# Shaping a minibinder for a MarR-type protein

A tryptophan, with its broad double ring, sits on one helix of our target, a bacterial HTH marR-type domain-containing protein. The site around it includes other aromatic residues, a few aspartates and arginines, and a loop rich in hydrophobic side chains.

The target sequence: MSPSSVKPSTARNQVNVIDLKKLDPLDDALALMYFGWRGMTRAADEYLATVGLSRVHHRILYAVLRGDGITMSDLLAILQISKQALHRPMKQLLDEGYVAVKRDPARHRFKILELTPAGRTVERIASGHERKIMARAFKKAGAGSQAAWSAVMAEAARD

The starting design, a 63-residue minibinder with two helices: MLDIEKLTDEQLKRAIAAAYAELFLLHMEIYNNFDQDEELKEQKREQERLADRLEEEYKRRFE

In silico complex, binder last:
């Protein structure tokens, strides 16, 4: 277990303290999401660092790959981020040859995003690390664990 | 400042879970802002230090 135990933006000199009147037994589930997320993504993030990229770059690569011919506006909507937040990491991916822009063959006035062969390779390796961890976790947890986990996560994901 | 040594054993265990629940929420907020918010990152580091202190007390009690 590693410590990783938080606009208007505010500068604060003091950590949020736990309010003993608001302790909730379901906090265990949220705490497990924290550690589970870290465990699931650690190997992928370490790999991404070896090629000068981070989690946010993988989010872009994954969305572009799965989006299959999306525009920049589509990407912003998928990621639920501002154009300003996307600018720097997207520029790096374009400049370093992981993402390319091309004209949409069906709507030729629109530009769409696609992964280059290098971008697809990086995405595949990063996602592969994550899939390997999840496969091991389901195997260790036993029969039925993936179905139960999927049901809980699907319900939590409903709007 | 929270007096961690005065927490009951049950309160301490619940406080540890709550600290990591808050870390998850801060993590997701940072994730959703594409790692661009330096104040949120500092808040997360401060919350990590609180979690560390809670964990140290847990180890002292339960080893």
């Amino acid at each position: 277990m590693s410590p990783s135990s938080v606009k208007p933006s505010t500068a604060r000199n003091q950590v949020n303290v736990i309010d003993l009147k608001k302790l909730d037994p379901l906090d265990d589930a949220l705490a497990l999401m924290y550690f589970g997320w870290r465990g699931m993504t650690r190997a992928a993030d370490e790999y991404l660092a070896t090629v000068g990229l981070s989690r946010v770059h993988h989010r872009i690569l994954y969305a572009v790959l799965r989006g299959d011919g999306i525009t920049m506006s589509d990407l912003l909507a998928i990621l639920q981020i501002s154009k300003q937040a996307l600018h720097r990491p997207m520029k790096q991916l374009l400049d370093e040859g992981y993402v390319a822009v091309k004209r949409d063959p069906a709507r030729h006035r629109f530009k769409i995003l696609e992964l280059t062969p290098a971008g697809r390779t990086v995405e595949r390796i990063a996602s592969g690390h994550e899939r390997k961890i999840m496969a091991r976790a389901f195997k260790k947890a036993g029969a039925g664990s993936q179905a139960a986990w999927s049901a809980v996560m699907a319900e939590a994901a409903r709007d | 400042m929270l007096d961690i040594e005065k927490l009951t054993d049950e309160q301490l265990k619940r406080a540890i879970a709550a600290a990591y629940a808050e870390l998850f929420l801060l993590h997701m907020e940072i994730y959703n802002n594409f790692d661009q918010d330096e104040e949120l990152k500092e808040q997360k580091r401060e919350q990590e230090r609180l979690a560390d202190r809670l964990e140290e007390e847990y180890k002292r009690r339960f080893e």

Every structure and binding outcome here comes from computer prediction, not from measurement. In each round, a script mutates the best binder so far, called the reference, and the variant is compared with it.

## Round 1: Leu7Val, Ala21Asn, Leu25Val, Leu40Glu

The binder's Leu7, in its opening loop, rests on target Leu20, while Ala21 in its first helix lies against target Asp27 and Leu30. Binder Leu25 and Leu40 make no lasting contact with the target.

Together, the four mutations are predicted to impair binding. The variant cannot be placed reliably, so its contacts are unknown. A larger, polar asparagine may fit poorly at position 21, but any of the changes could contribute.

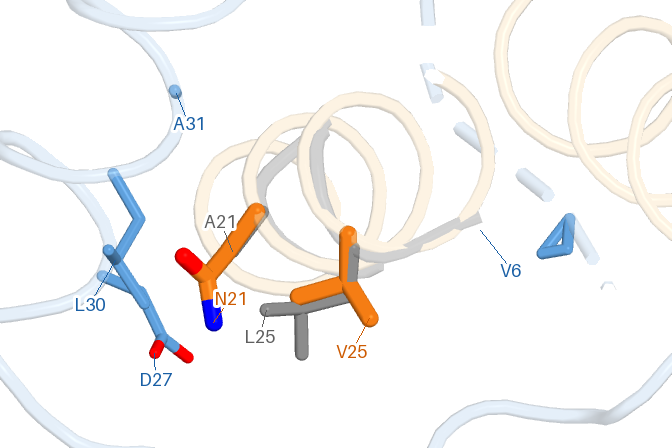
Ala21Asn and Leu25Val, overlaid on the earlier pose, with old side chains in gray, new ones in orange, and target Val6, Asp27, Leu30 and Ala31 in blue. Throughout, dashed lines are the polar contacts of just the one model drawn; the discussion ignores those that don't recur across predictions.

## Round 2: Ala18Tyr, Leu23Gln, Tyr31Gln, Leu54Ile

In the binder's first helix, Leu23 meets target Tyr34, and Tyr31 lies against target Trp37, Arg55 and Arg59, hydrogen-bonding to the last. Binder Ala18 and Leu54 only graze the target around Ile18.

This set is predicted to impair binding severely, and no dependable pose emerges. The glutamines plausibly give up hydrophobic packing, while a tyrosine at position 18 may crowd the interface.

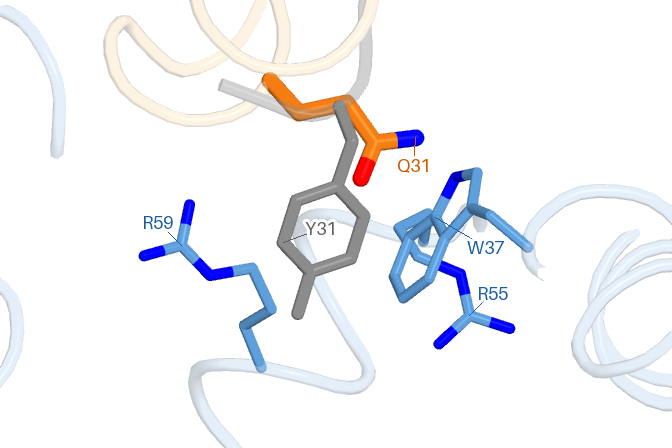
Tyr31Gln beside target Trp37, Arg55 and Arg59.

## Round 3: Ala17Pro

Ala17, in the binder's first helix, sits against target Asp27 and Asp28. Proline here is predicted to improve binding, and the variant becomes the reference.

Pro17 keeps the contact with Asp28. Elsewhere, binder Leu2 reaches target Leu20, and binder Glu22 and Gln47 settle on target Val17, although a salt bridge between binder Asp37 and target Lys7 disappears. Proline restricts the backbone and often bends a helix, so it may help by adjusting how the binder meets the target's loop.

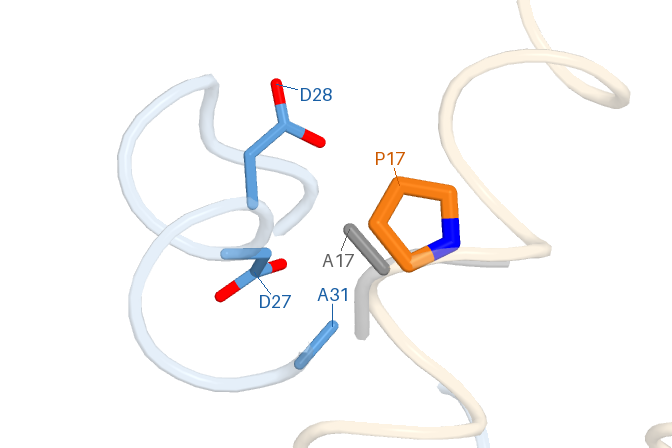
Ala17Pro with target Asp27, Asp28 and Ala31.

## Round 4: Ala15Val

Nearby on that helix, Ala15 brushes target Ile18 and Leu23. The change to valine is predicted to impair binding.

Val15 packs more fully against both residues, but binder Leu2 loses its contact with target Leu20. The added bulk may buy local packing at the expense of the neighboring fit.

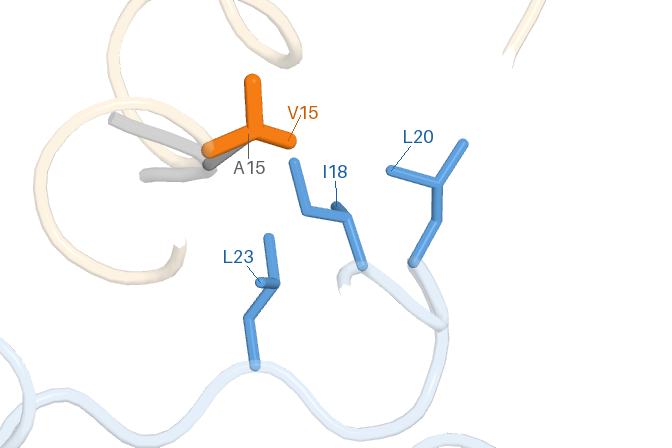
Ala15Val among target Ile18, Leu20 and Leu23.

## Round 5: Pro17Arg, Glu22Ile, Lys44Tyr, Gln47Met

Binder Pro17 touches target Asp28, Glu22 and Gln47 share target Val17, and Lys44 skims target Tyr34.

Replacing all four is predicted to impair binding greatly. There is no trustworthy pose to inspect. Losing the proline is a reasonable suspect, given round 3, but its effect cannot be separated from the others.

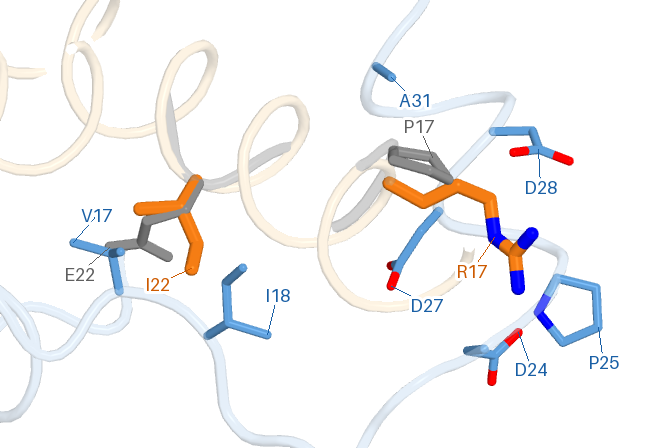
Pro17Arg and Glu22Ile, overlaid on the earlier pose, with target residues including Val17, Asp27 and Asp28.

## Round 6: Glu22Lys

Glu22, midway along the binder's first helix, leans on target Val17. Reversing its charge is predicted to impair binding.

Lys22 hardly reaches that valine, suggesting that in this pose lysine fits the target's loop less well.

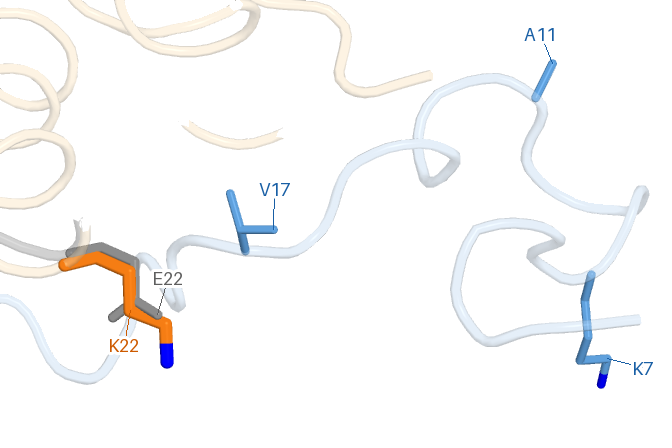
Glu22Lys near target Lys7, Ala11 and Val17.

## Round 7: Ala15Val, Glu22Lys, His27Thr, Gln47Met

Binder Ala15 lightly touches target Ile18 and Leu23, Glu22 and Gln47 contact target Val17, and His27 lies against target Trp37.

The combination is predicted to improve binding greatly, and all four mutations join Pro17 in the new reference.

The binder shifts on the target. Lys22 now rests on target Ile18, Val15 makes only glancing contacts, and Met47 has no steady partner. Thr27 stays on target Trp37, joined by binder Met28. The smaller threonine may allow a new seating around the tryptophan, though no variant tests it alone. Ala15Val and Glu22Lys were each unfavorable singly, so either their effects depend on context or the other changes outweigh them.

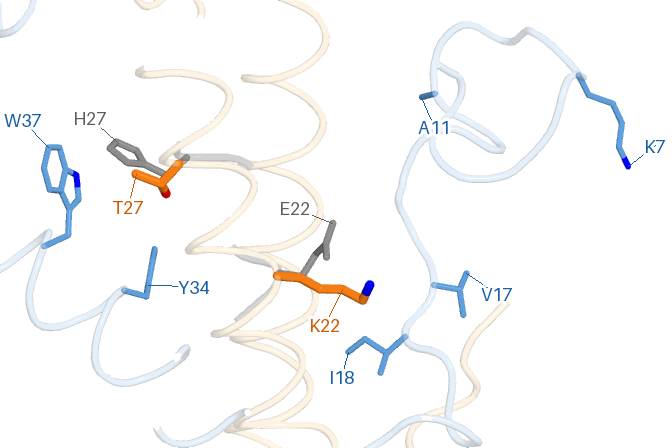
Glu22Lys and His27Thr with target residues including Val17, Ile18, Tyr34 and Trp37.

## Round 8: Tyr20Ala, Ala21Asn, Lys22Val, Glu48Val

Binder Tyr20 spans target Ala31, Tyr34 and Phe35. Beside it, Ala21 meets target Asp27 and Leu30, and Lys22 meets target Ile18. Glu48, on the second helix, grazes target Tyr34.

These mutations are predicted to impair binding sharply. In the altered pose, Ala20 loses target Tyr34 and Val22 has no stable contact. Asn21 gains a hydrogen bond to the backbone of target Ala31, which apparently cannot repay the lost packing.

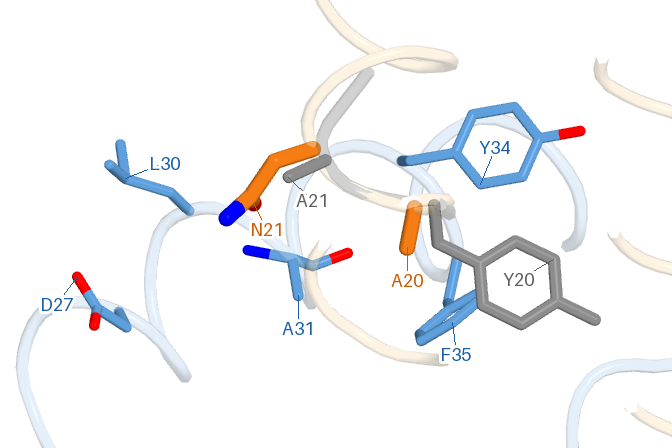
Tyr20Ala and Ala21Asn, with the old binder overlaid on the new pose, beside target Asp27, Leu30, Ala31, Tyr34 and Phe35.

## Round 9: Gln11Met

Early in the binder's first helix, Gln11 just reaches target Leu20. Methionine is predicted to leave binding about the same, so the reference stands.

Met11 does nestle against target Leu20 and Leu23, as suits a flexible hydrophobic chain. The contacts do not explain why this brings no gain.

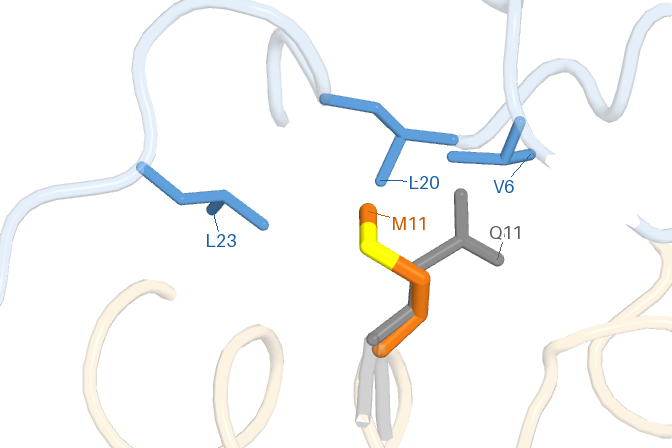
Gln11Met with target Val6, Leu20 and Leu23.

## Round 10: Leu7Val, Leu23Ile, Tyr31Phe, Phe34Tyr

Binder Leu7 and Leu23 touch target Leu20 and Tyr34, respectively, and Tyr31 links target Trp37, Arg55 and Arg59. Phe34, in the loop between the binder's helices, sits among target Val56, Arg59, Ile60, Leu79, Ile81 and Ala85.

Though conservative, the swaps are predicted to impair binding heavily.

Val7 nearly lets go of target Leu20, and Phe31 loses both target Trp37 and the hydrogen bonds to Arg59. Binder Tyr34 and Asn32 now bond to that arginine, but the new tyrosine brings a hydroxyl into a mostly hydrophobic pocket, which may be costly.

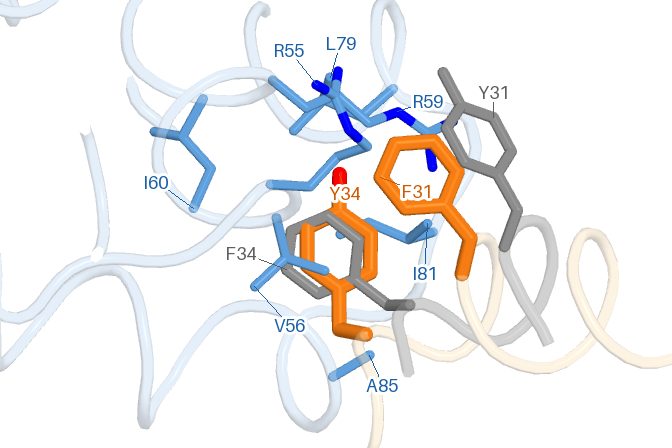
Phe34Tyr and Tyr31Phe with target residues including Val56, Arg59, Ile60 and Leu79.

## Round 11: Tyr20Trp

Binder Tyr20 lies across target Ala31, Tyr34 and Phe35. Enlarging it to tryptophan is predicted to impair binding.

Trp20 keeps the same partners, so contacts alone offer no explanation. Its ring shape may simply match this surface less well.

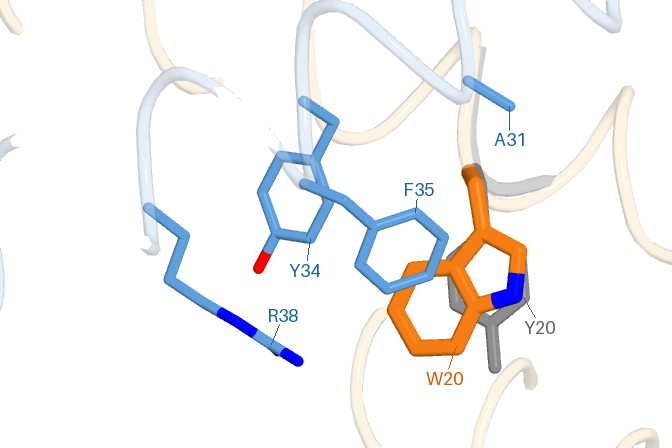
Tyr20Trp beside target Ala31, Tyr34, Phe35 and Arg38.

## Round 12: Arg14Lys, Val15Ala, Lys22Ile, Gln36Glu

Binder Arg14 rests on target Leu23 and forms a salt bridge with target Asp28. Binder Val15 skims the target's loop, Lys22 contacts target Ile18, and Gln36 contacts target Ala85.

The four changes are predicted to impair binding drastically, leaving no reliable pose. Lysine keeps the charge at position 14 but may not reproduce arginine's reach and geometry, one of several possible causes.

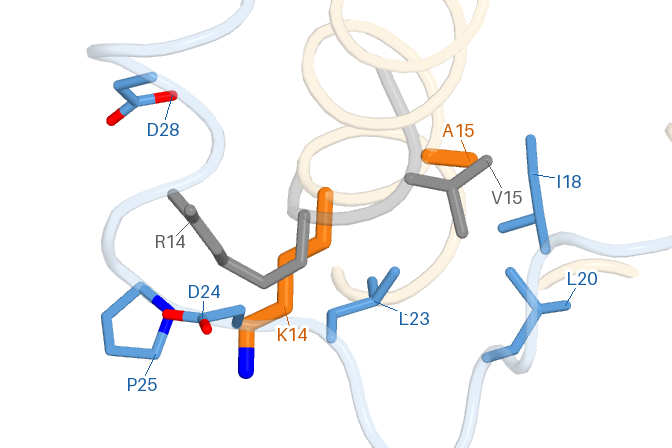
Arg14Lys and Val15Ala with target residues including Ile18, Leu23 and Asp28.

## Round 13: Leu50Gly

Leu50, on the binder's second helix, makes faint contact with target Ile18. Removing its side chain is predicted to have little effect on binding, and the mutation is not kept.

Gly50 brushes the target's Val15, and binder Arg53 picks up target Arg12. The leucine seems peripheral to the interface.

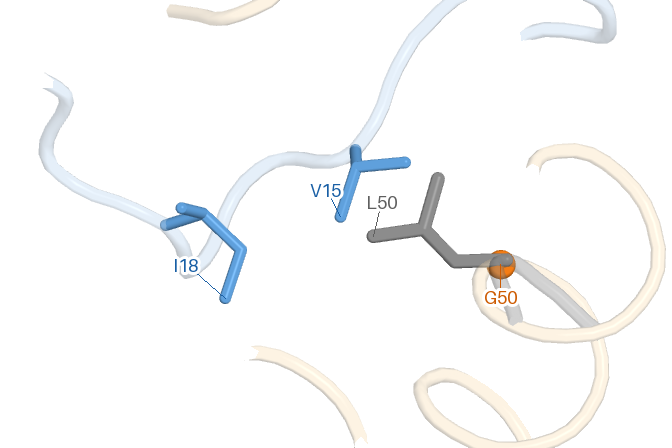
Leu50Gly near target Val15 and Ile18.

## Round 14: Leu2Ile, Val15Ala, Pro17Ala, Thr27Ser

Binder Leu2 and Val15 graze the target's loop, Pro17 sits on target Asp27 and Asp28, and Thr27 meets target Trp37.

This group is predicted to impair binding strongly. The binder moves, Ile2 has no steady contact, and Ala17 loses target Asp28, while Ser27 still touches the tryptophan. The result fits a useful role for proline, although trimming positions 15 and 27 could also matter.

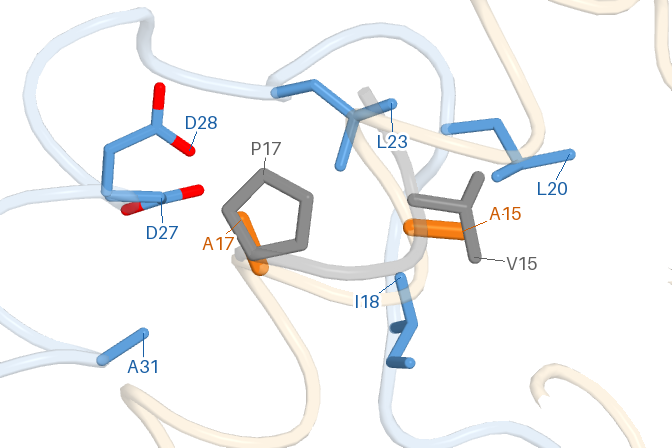
Pro17Ala and Val15Ala with target residues including Ile18, Leu23, Asp27 and Asp28.

## Round 15: Glu46Lys

Glu46, on the binder's second helix, has no consistent target partner. With lysine there, predicted binding is essentially unchanged, and the reference stays.

The pose shifts, but Lys46 also finds no partner, which probably explains why its charge matters so little.

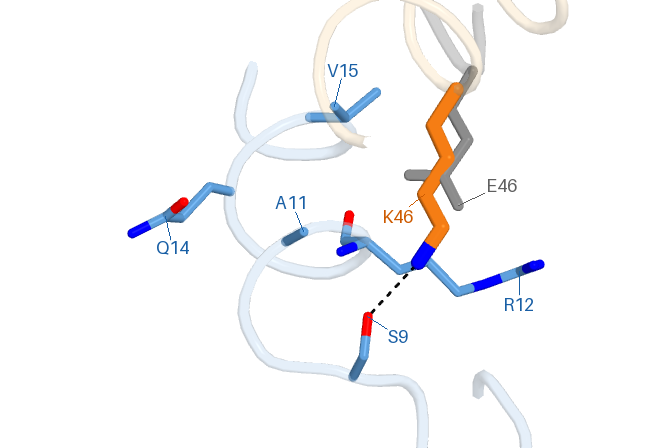
Glu46Lys with target Ser9, Ala11, Arg12, Gln14 and Val15.

## Round 16: Gln11Phe

Binder Gln11 sits at the edge of target Leu20. Phenylalanine in its place is predicted to impair binding severely.

The binder repositions, and Phe11 holds no steady contact. Since methionine was tolerated, the trouble is more likely the rigid, bulky ring than hydrophobicity itself.

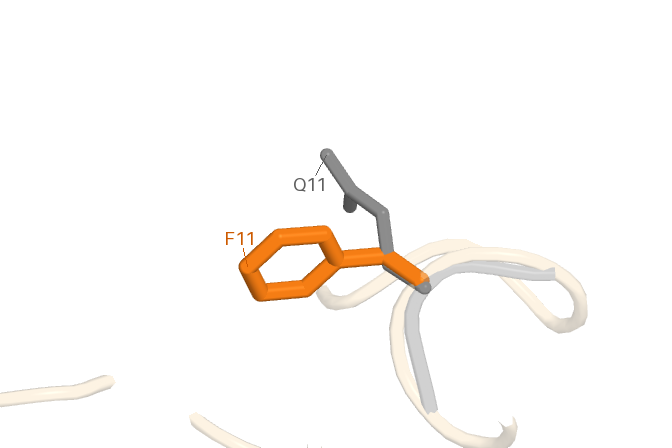
Gln11Phe, with the old binder overlaid on the new pose and no target residue near enough to draw.

## What this target wants

The best design is the reference from round 7, carrying Ala15Val, Ala17Pro, Glu22Lys, His27Thr and Gln47Met. It is predicted to bind far better than the starting design, with a confidently modelled interface.

Its sequence: MLDIEKLTDEQLKRVIPAAYAKLFLLTMEIYNNFDQDEELKEQKREMERLADRLEEEYKRRFE

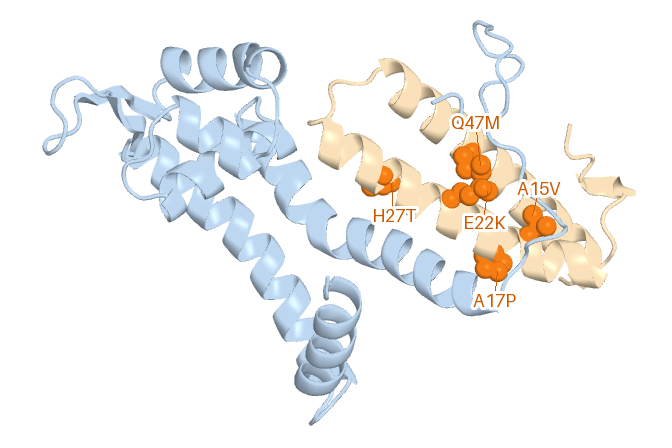
The final complex, with the target in pale blue, the binder in pale orange, and side chains that differ from the start as orange spheres.

The predictions favor an interface carried by the binder's first helix and the loop after it. Binder Tyr20, Leu23 and Phe24 supply aromatic and hydrophobic packing around target Tyr34, while Thr27, Met28 and Tyr31 gather around target Trp37. Binder Tyr31 also hydrogen-bonds to target Arg59, and Phe34 fills the neighboring hydrophobic pocket.

At the other end, the favored binder places Pro17 against the target's aspartates, pairs Arg14 with target Asp28, and keeps a small Ala21. Its Leu7 and Lys22 rest on the target's hydrophobic loop. Single mutations support Pro17 and Tyr20, whereas most other preferences are inferred from contacts and grouped changes. Lys22 features in an improvement only alongside its round 7 companions.

Binder positions 46 and 50 appear tolerant. The predictions argue against phenylalanine at 11 and tryptophan at 20 and, less certainly, against asparagine at 21 or replacing Arg14, Tyr31 or Phe34, even with close chemical relatives.